# Designing a minibinder against a Geodermatophilaceae thioredoxin-family protein

How do you cover a patch of hydrophobic side chains, pair with an exposed strand edge and accommodate the charges around both? That is the problem this site poses for an 86-residue minibinder. The target is a thiol-disulfide isomerase or thioredoxin from Geodermatophilaceae, possibly just one domain of it. All structures and binding effects here are computed, and none is measured.

Target: MNLWATWCGPCREEMPLLQDAYVQYGEQVRFLGVDTQDDPEAAGSFLADLDIGYPHVVDPSGQLLRELGVRGLPVTLVLDQTGRVKARSIGQLTADELQQLLGSVLP

Starting binder: GSLESKDFRVELVDVKKEGDRYIFNLFFIRKEKTGGKPDYSFRAVVDKNGKPLEPDKLSPKPGVRELAKVFNLAMDFIEEELEKLR

Here is the predicted structure of the unmutated complex.
């Protein structure tokens, strides 16, 4: 689960990394983006322009970000099969950080 | 069709085809409720292979854990419905 917005530069810069991971691991790990405190139409255009293949939901009020108690974007969560948070990363991901997060849920 | 988990029943409200776009509207109903009124409304727009074409809309907004559950059910349901339409 990745919380992002079109106005968030680091979010935009990391999105291709997440898409590549989705292409590689999407049958084993379910990917979900959450467009946070953003215009849904702007989000849709951005995702289409990058040809992002994993699903996204909108959260215009930023409710999920407030629930997490985090003050900035991007936020990446790894959830277990029950929906409990196993790991989180705050800020722009590197390839190594993403690989470590995915390793926590991959067989 | 309908798909169920331990917590929710998923019900297809409708699916509309607009060119290459499939527009799904779903209801989520907690199994402990008897009245049949939906707890969540979900709208997705996908292509024939299930690739999302627009951000999904879910109302009301659940917390992180329940969002994950509802979303997984919605994706499984849409995948099954697309198989029936082929």
């Amino acid at each position: 689960m990745n919380l992002w917005a079109t106005w968030c530069g680091p979010c935009r810069e990391e999105m291709p990394l997440l898409q590549d991971a989705y292409v590689q691991y999407g049958e084993q790990v379910r990917f979900l983006g959450v467009d946070t405190q953003d215009d849904p139409e702007a989000a849709g255009s951005f995702l289409a322009d990058l040809d992002i293949g994993y699903p996204h939901v909108v959260d215009p009020s930023g409710q999920l970000l407030r629930e997490l108690g985090v003050r900035g974007l991007p936020v990446t969560l790894v959830l277990d099969q029950t929906g409990r948070v196993k790991a989180r990363s705050i800020g722009q991901l590197t390839a190594d950080e993403l690989q470590q997060l995915l390793g926590s849920v991959l067989p | 069709g309908s798909l169920e988990s331990k917590d929710f029943r998923v019900e297809l409200v409708d699916v509309k085809k607009e060119g290459d776009r499939y527009i799904f509207n779903l209801f989520f109903i907690r199994k402990e409720k008897t009245g049949g009124k939906p707890d969540y409304s979900f709208r997705a727009v996908v292509d024939k292979n299930g690739k999302p074409l627009e951000p999904d809309k879910l109302s009301p907004k659940p917390g992180v854990r329940e969002l994950a559950k509802v979303f997984n059910l919605a994706m499984d349901f849409i995948e099954e419905e697309l198989e029936k339409l082929r």

Each candidate changes the binder and is compared with the reference, meaning the best design so far.

## 1. Lys51→Arg/Val70→Ile/Phe71→Tyr

The predicted effect of Lys51→Arg/Val70→Ile/Phe71→Tyr on binding is favorable. In a binder loop, Arg51 keeps lysine's salt bridge to target Asp51 and adds a hydrogen bond to that residue's backbone. On the binder's helix, Tyr71 retains the packing against target Leu32 and Pro55 and also reaches Val57. Position 70 makes no lasting contact either way. The credit can't be divided here, and all three changes carry forward.

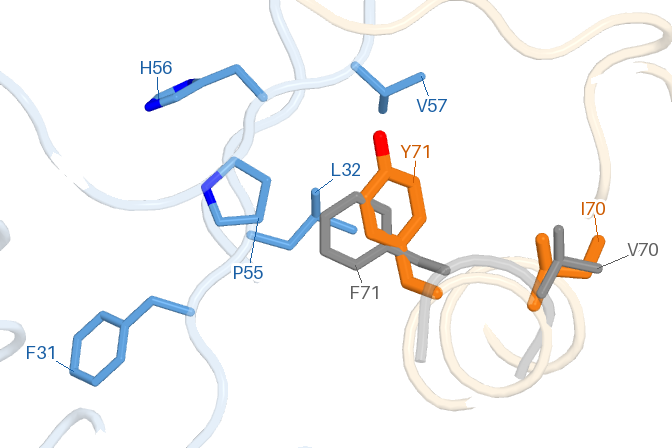
Phe71→Tyr and Val70→Ile with target Leu32, Pro55 and Val57; old side chains are gray, new ones orange and target residues blue. Each close-up shows one of several predicted models, with close polar atoms joined by dashes; the text counts only contacts that most of the models share.

## 2. Lys61→Met

Introduced into the binder, Lys61→Met improves the predicted affinity. This loop residue gives up a hydrogen bond to the backbone of target Val58, stays against Asp59 and now touches Val57. A flexible, uncharged chain probably costs less to bury here than lysine. This becomes the reference.

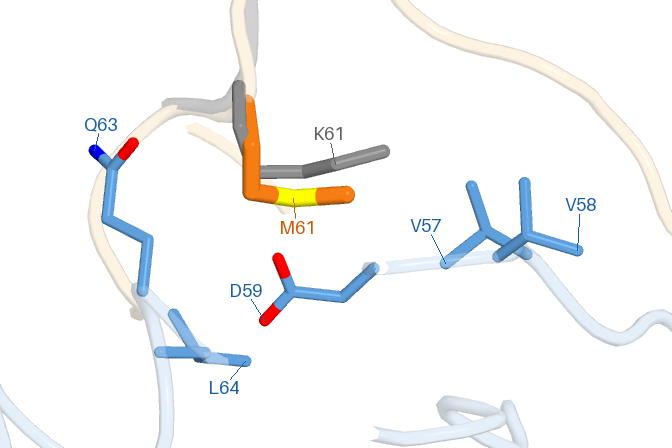
Lys61→Met with target Val57, Val58 and Asp59.

## 3. Gly63→Ser

Checked in silico, Gly63→Ser looks like a wash. Both residues only graze target Leu64 and Glu67 from the loop, so the hydroxyl apparently has little to do. The reference stays.

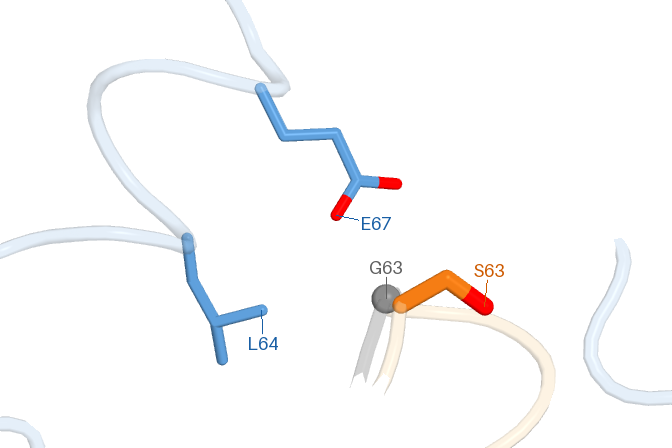
Gly63→Ser with target Leu64 and Glu67.

## 4. Asp56→Phe/Gly63→Ser/Tyr71→Phe

Carrying Asp56→Phe/Gly63→Ser/Tyr71→Phe, the binder is predicted to bind about as well as the reference, which stays. Binder strand residue 56 pairs with target His56 and Val58 through its backbone, which may be why such a different side chain is tolerated. Phe71 trades target Val57 for Arg30 but still covers Leu32 and Pro55. Ser63 remains peripheral.

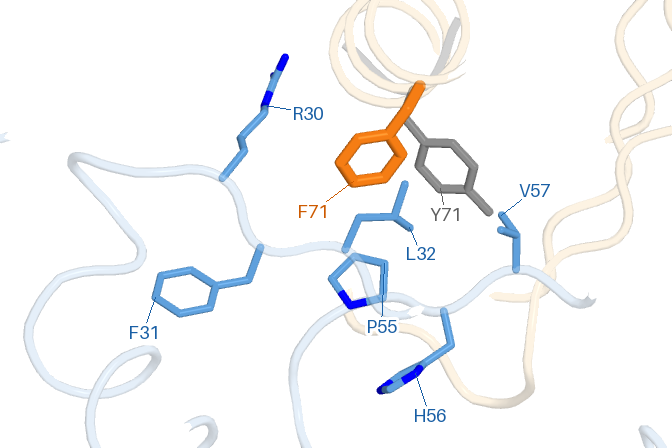
Tyr71→Phe with target Arg30, Leu32, Pro55 and Val57.

## 5. Leu67→Gln/Ala68→Arg/Tyr71→Ala

The computed call for Leu67→Gln/Ala68→Arg/Tyr71→Ala is that binding is sharply down. No reliable bound arrangement emerges, so the new contacts are unknown. In the reference, Leu67 and Tyr71 cover target Met1, Leu32, Pro55 and Val57, while Ala68 lies near Leu79. Stripping hydrophobic surface from the helix while adding a bulky charge plausibly undoes that fit. The candidate is dropped.

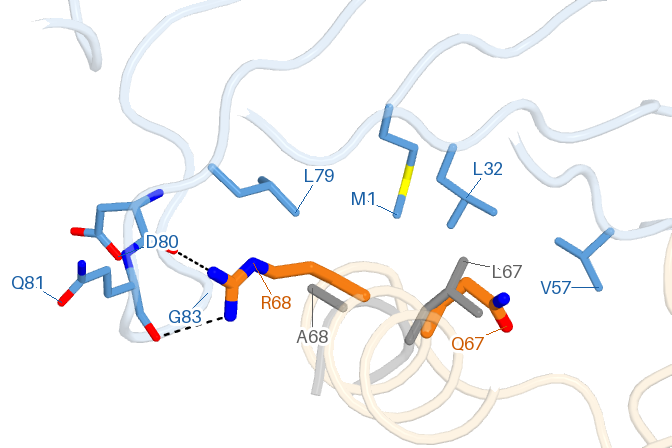
Leu67→Gln and Ala68→Arg with target Met1, Leu32, Val57 and Leu79.

## 6. Pro55→Ile/Val64→Asp/Tyr71→Phe

With Pro55→Ile/Val64→Asp/Tyr71→Phe, modelled binding falls steeply, and the reference holds. Binder Val64 sits among target Met1, Leu64, Leu68, Leu77 and Leu79. Aspartate loses Met1, Leu77 and Leu79 and puts a negative charge near Glu67, making it a likely culprit. It isn't isolated, though: binder Ile55 also leaves target Ala43 and Gly44, and the neighboring strand loses its backbone bond to target His56. Phe71 packs as in candidate 4.

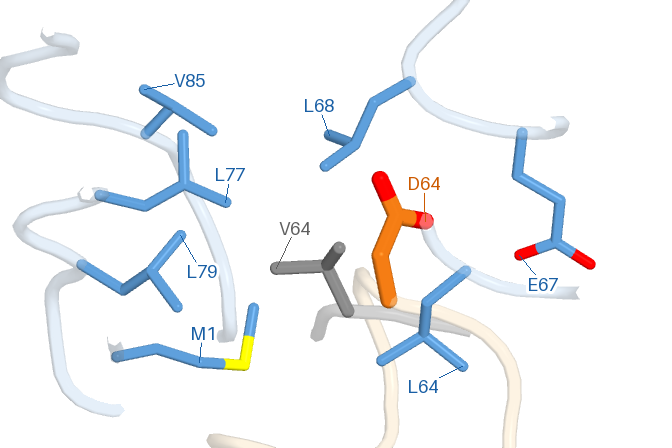
Val64→Asp with target Met1, Leu64, Glu67, Leu68, Leu77 and Leu79.

## 7. Asn72→Glu

The predicted effect of Asn72→Glu is neutral. Asparagine on the helix hydrogen-bonds to target Arg30, whereas glutamate hardly reaches it. Opposite charges near each other don't guarantee a salt bridge. Asn72 stays.

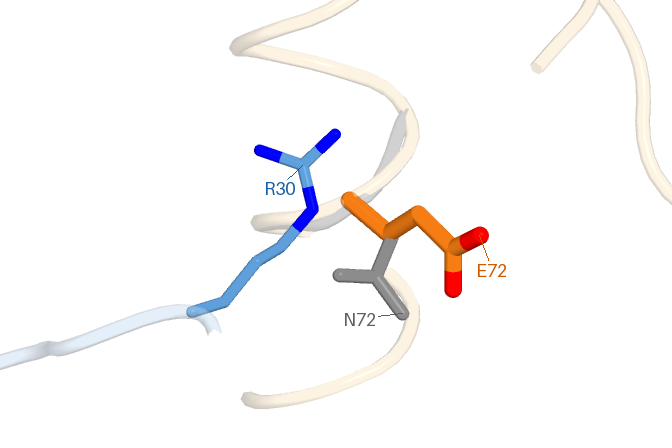
Asn72→Glu with target Arg30.

## 8. Gly63→Ser/Met75→Phe

Gly63→Ser/Met75→Phe gives a higher computed affinity. Ser63 still only brushes the target and was neutral alone, which points to Phe75. Like methionine, this helix residue rests on target Pro55, but a flat, rigid aromatic may fit the proline ring better. Both changes enter the reference.

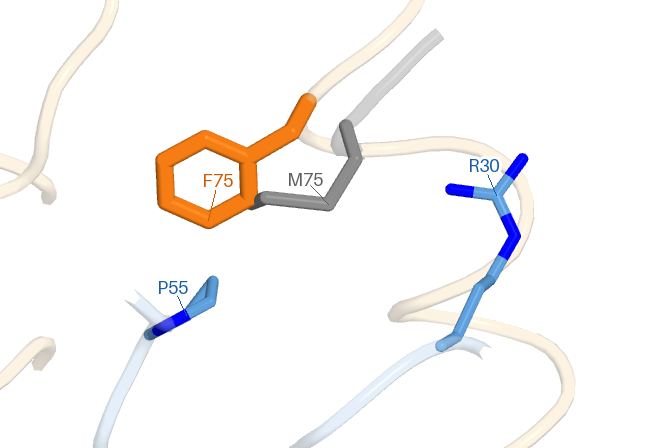
Met75→Phe with target Arg30 and Pro55.

## 9. Lys69→Leu

In silico, Lys69→Leu looks like an upgrade. Lysine scarcely meets target Thr82, while leucine packs against it, plausibly extending the helix's nonpolar contact onto this target loop. Binder Pro62 also gains a backbone hydrogen bond to target Gln63, although binder Asn72 loses its side-chain bond to target Arg30. Leu69 is kept.

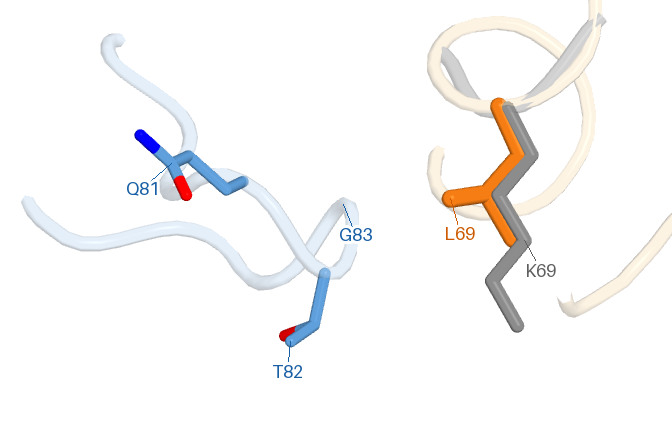
Lys69→Leu with target Gln81, Thr82 and Gly83.

## 10. Met61→Trp/Leu67→Trp

With Met61→Trp/Leu67→Trp, the binder is expected to be far weaker than the reference, so neither change is kept. Trp61 spreads over target Val57 and Val58 but loses Leu64 and the backbone bond to Gln63. Trp67 loses target Leu32, and binder Val64 comes off target Met1. One or both rings may be too large to seat properly.

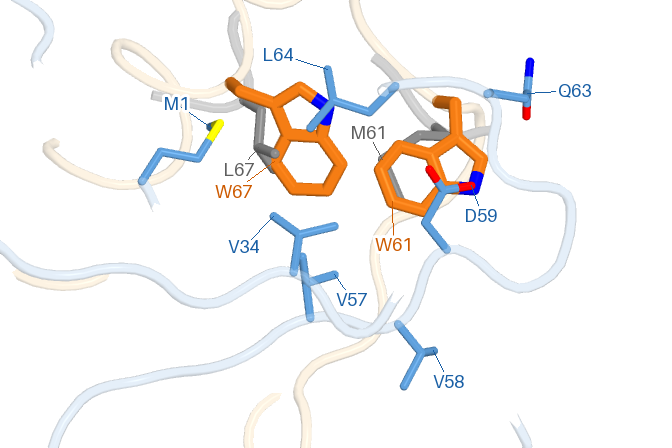
Met61→Trp and Leu67→Trp with target Met1, Val57, Val58, Gln63 and Leu64.

## 11. Arg51→His/Ser63→Val/Arg65→Ala

For Arg51→His/Ser63→Val/Arg65→Ala, the prediction is that binding is well down. His51 loses the hold on target Asp51, and Ala65 on the helix can't make arginine's hydrogen bond to the backbone of target Thr82. Val63 now touches target Glu67, and the like-charge pairing of binder Arg65 with target Arg84 is gone, but the lost polar anchors seem to matter more. The reference stands.

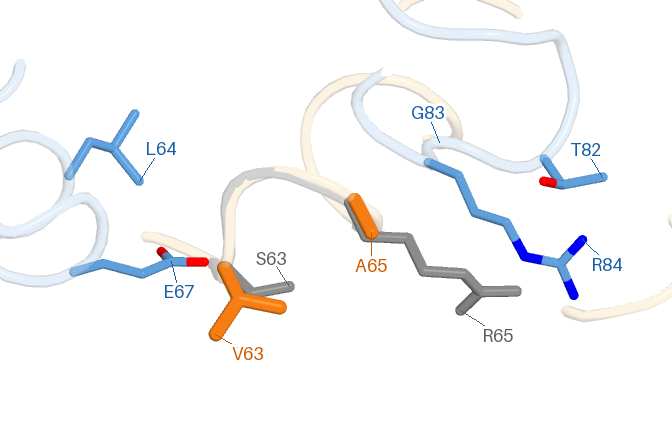
Arg65→Ala and Ser63→Val with target Glu67, Thr82, Gly83 and Arg84.

## 12. Ser63→Tyr/Leu67→Met/Asp76→Glu

Under Ser63→Tyr/Leu67→Met/Asp76→Glu, computed binding goes down. Tyr63 settles against target Gln63 and Glu67, and Met67 keeps leucine's partners. On the helix, Glu76 loses aspartate's salt bridge to target Arg30 despite having the same charge. That is the most visible loss, though any of the three could contribute. None is retained.

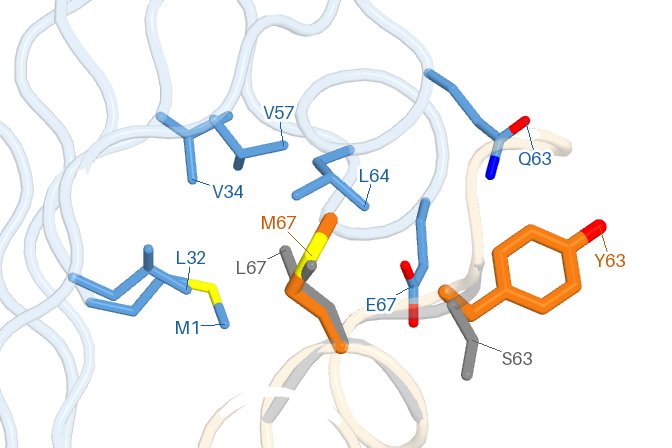
Leu67→Met and Ser63→Tyr with target Met1, Leu32, Val57, Gln63 and Glu67.

## 13. Met61→Ala

The modelled effect of Met61→Ala is detrimental. Methionine lies against target Asp59, Gln63 and Leu64, while alanine only skims Gln63. Together with candidate 2, this suggests that the position needs reach as well as nonpolar character. Met61 stays.

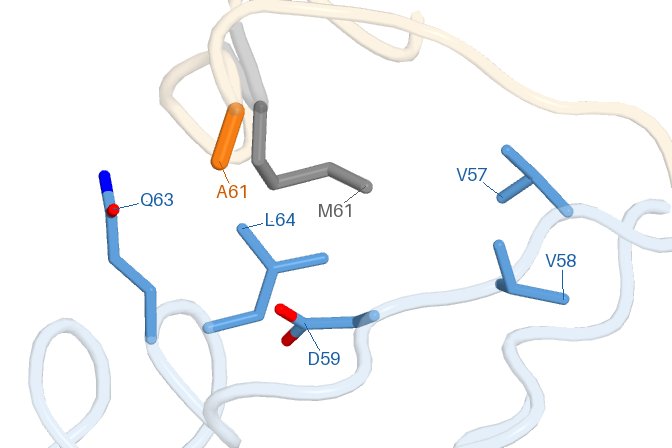
Met61→Ala with target Asp59, Gln63 and Leu64.

## 14. Leu67→Phe

Leu67→Phe severely compromises the predicted affinity. The ring keeps target Met1, Leu32 and Val57 and even adds Leu64, so its own contacts don't explain the drop. Binder Pro62 and Asn72 both lose backbone hydrogen bonds to the target, hinting that the bulkier residue shifts the helix. Leucine remains.

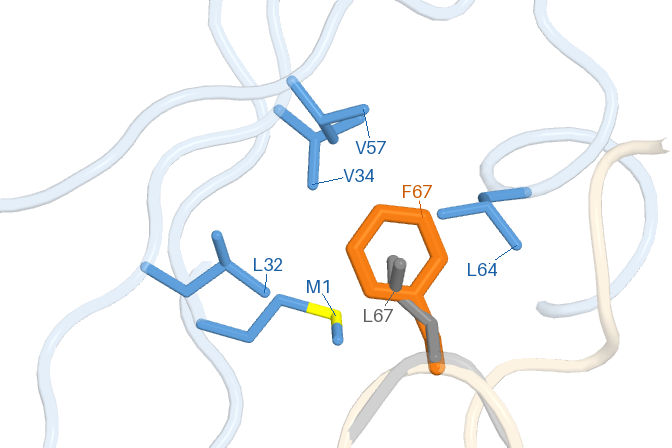
Leu67→Phe with target Met1, Leu32, Val57 and Leu64.

## 15. Arg51→Lys

Run in silico, Arg51→Lys looks like a downgrade. The salt bridge to target Asp51 survives, but the hydrogen bond to its backbone does not. Arginine's broad guanidinium group can serve both, so this reversal suggests it contributed in candidate 1. Arg51 stays.

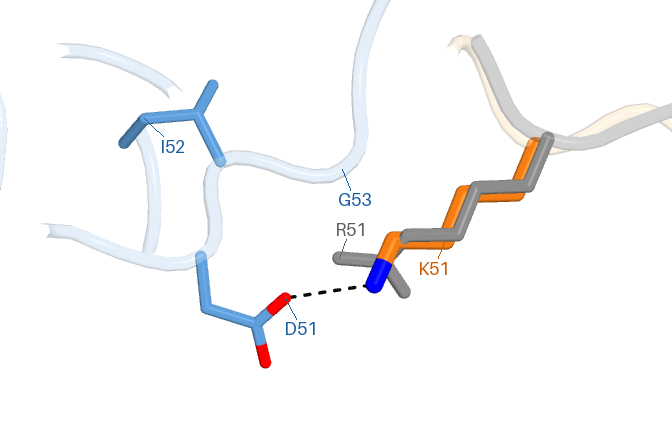
Arg51→Lys with target Asp51, Ile52 and Gly53.

## 16. Asn72→Leu

Carrying Asn72→Leu, the binder is predicted to be weaker than the reference. Leucine contacts target Arg30 and Gln81, but the backbone hydrogen bond to Arg30 disappears. Since glutamate was tolerated without a hydrogen bond, the trouble may be a greasy side chain in polar surroundings. The change is discarded.

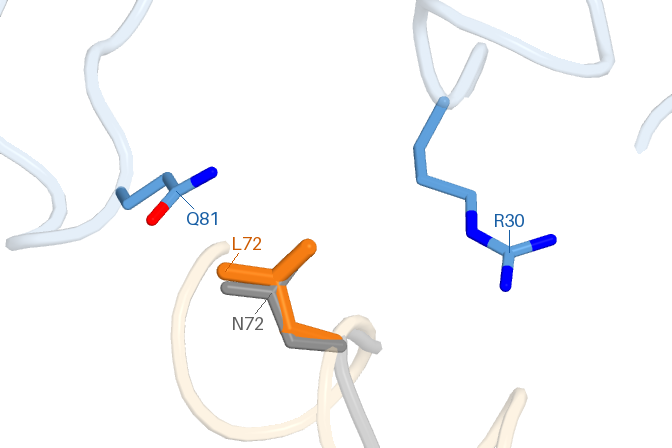
Asn72→Leu with target Arg30 and Gln81.

## 17. Tyr71→Lys

The computed call for Tyr71→Lys is a large drop in binding. Lysine keeps target Leu32 but loses Pro55 and Val57. A thin, charged chain is presumably a poor substitute for a ring on this hydrophobic surface. Tyr71 stays.

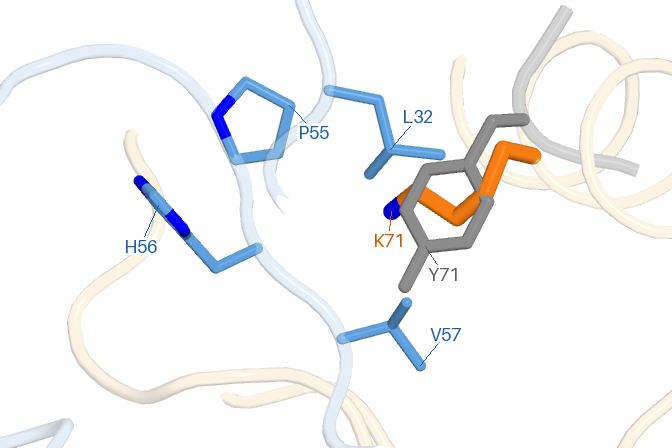
Tyr71→Lys with target Leu32, Pro55 and Val57.

## What this target wants

The best design is candidate 9, which carries Lys51→Arg/Lys61→Met/Gly63→Ser/Lys69→Leu/Val70→Ile/Phe71→Tyr/Met75→Phe. It is predicted to bind far better than the start, with a confidently modelled interface.

Final binder: GSLESKDFRVELVDVKKEGDRYIFNLFFIRKEKTGGKPDYSFRAVVDKNGRPLEPDKLSPMPSVRELALIYNLAFDFIEEELEKLR

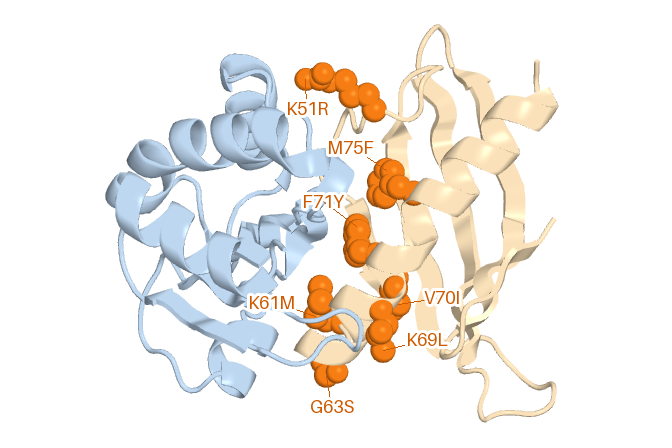
The final complex, with the target pale blue, the binder pale orange and side chains that differ from the start as orange spheres.

The predictions favor a closely fitted hydrophobic helix face. On the binder, that means Val64 in the target's leucine-rich patch, Leu67 against target Met1, Leu32 and Val57, and aromatics at 71 and 75 over target Pro55. Binder Met61 and Leu69 extend the packing with uncharged side chains.

Around that core, they favor keeping the backbone pairing of binder residue 56, and arginine at 51 to engage target Asp51. Binder Arg65 against target Thr82 and binder Asp76 against target Arg30 also look worth keeping, though neither was changed alone. Binder position 72 does better polar, and 63 accepts glycine or serine.

They disfavor charge at binder positions 64 and 71, a large ring at 67 and a short side chain at 61. Touching more of the target doesn't by itself improve predicted binding, because the side chain also has to suit the space and polarity around it.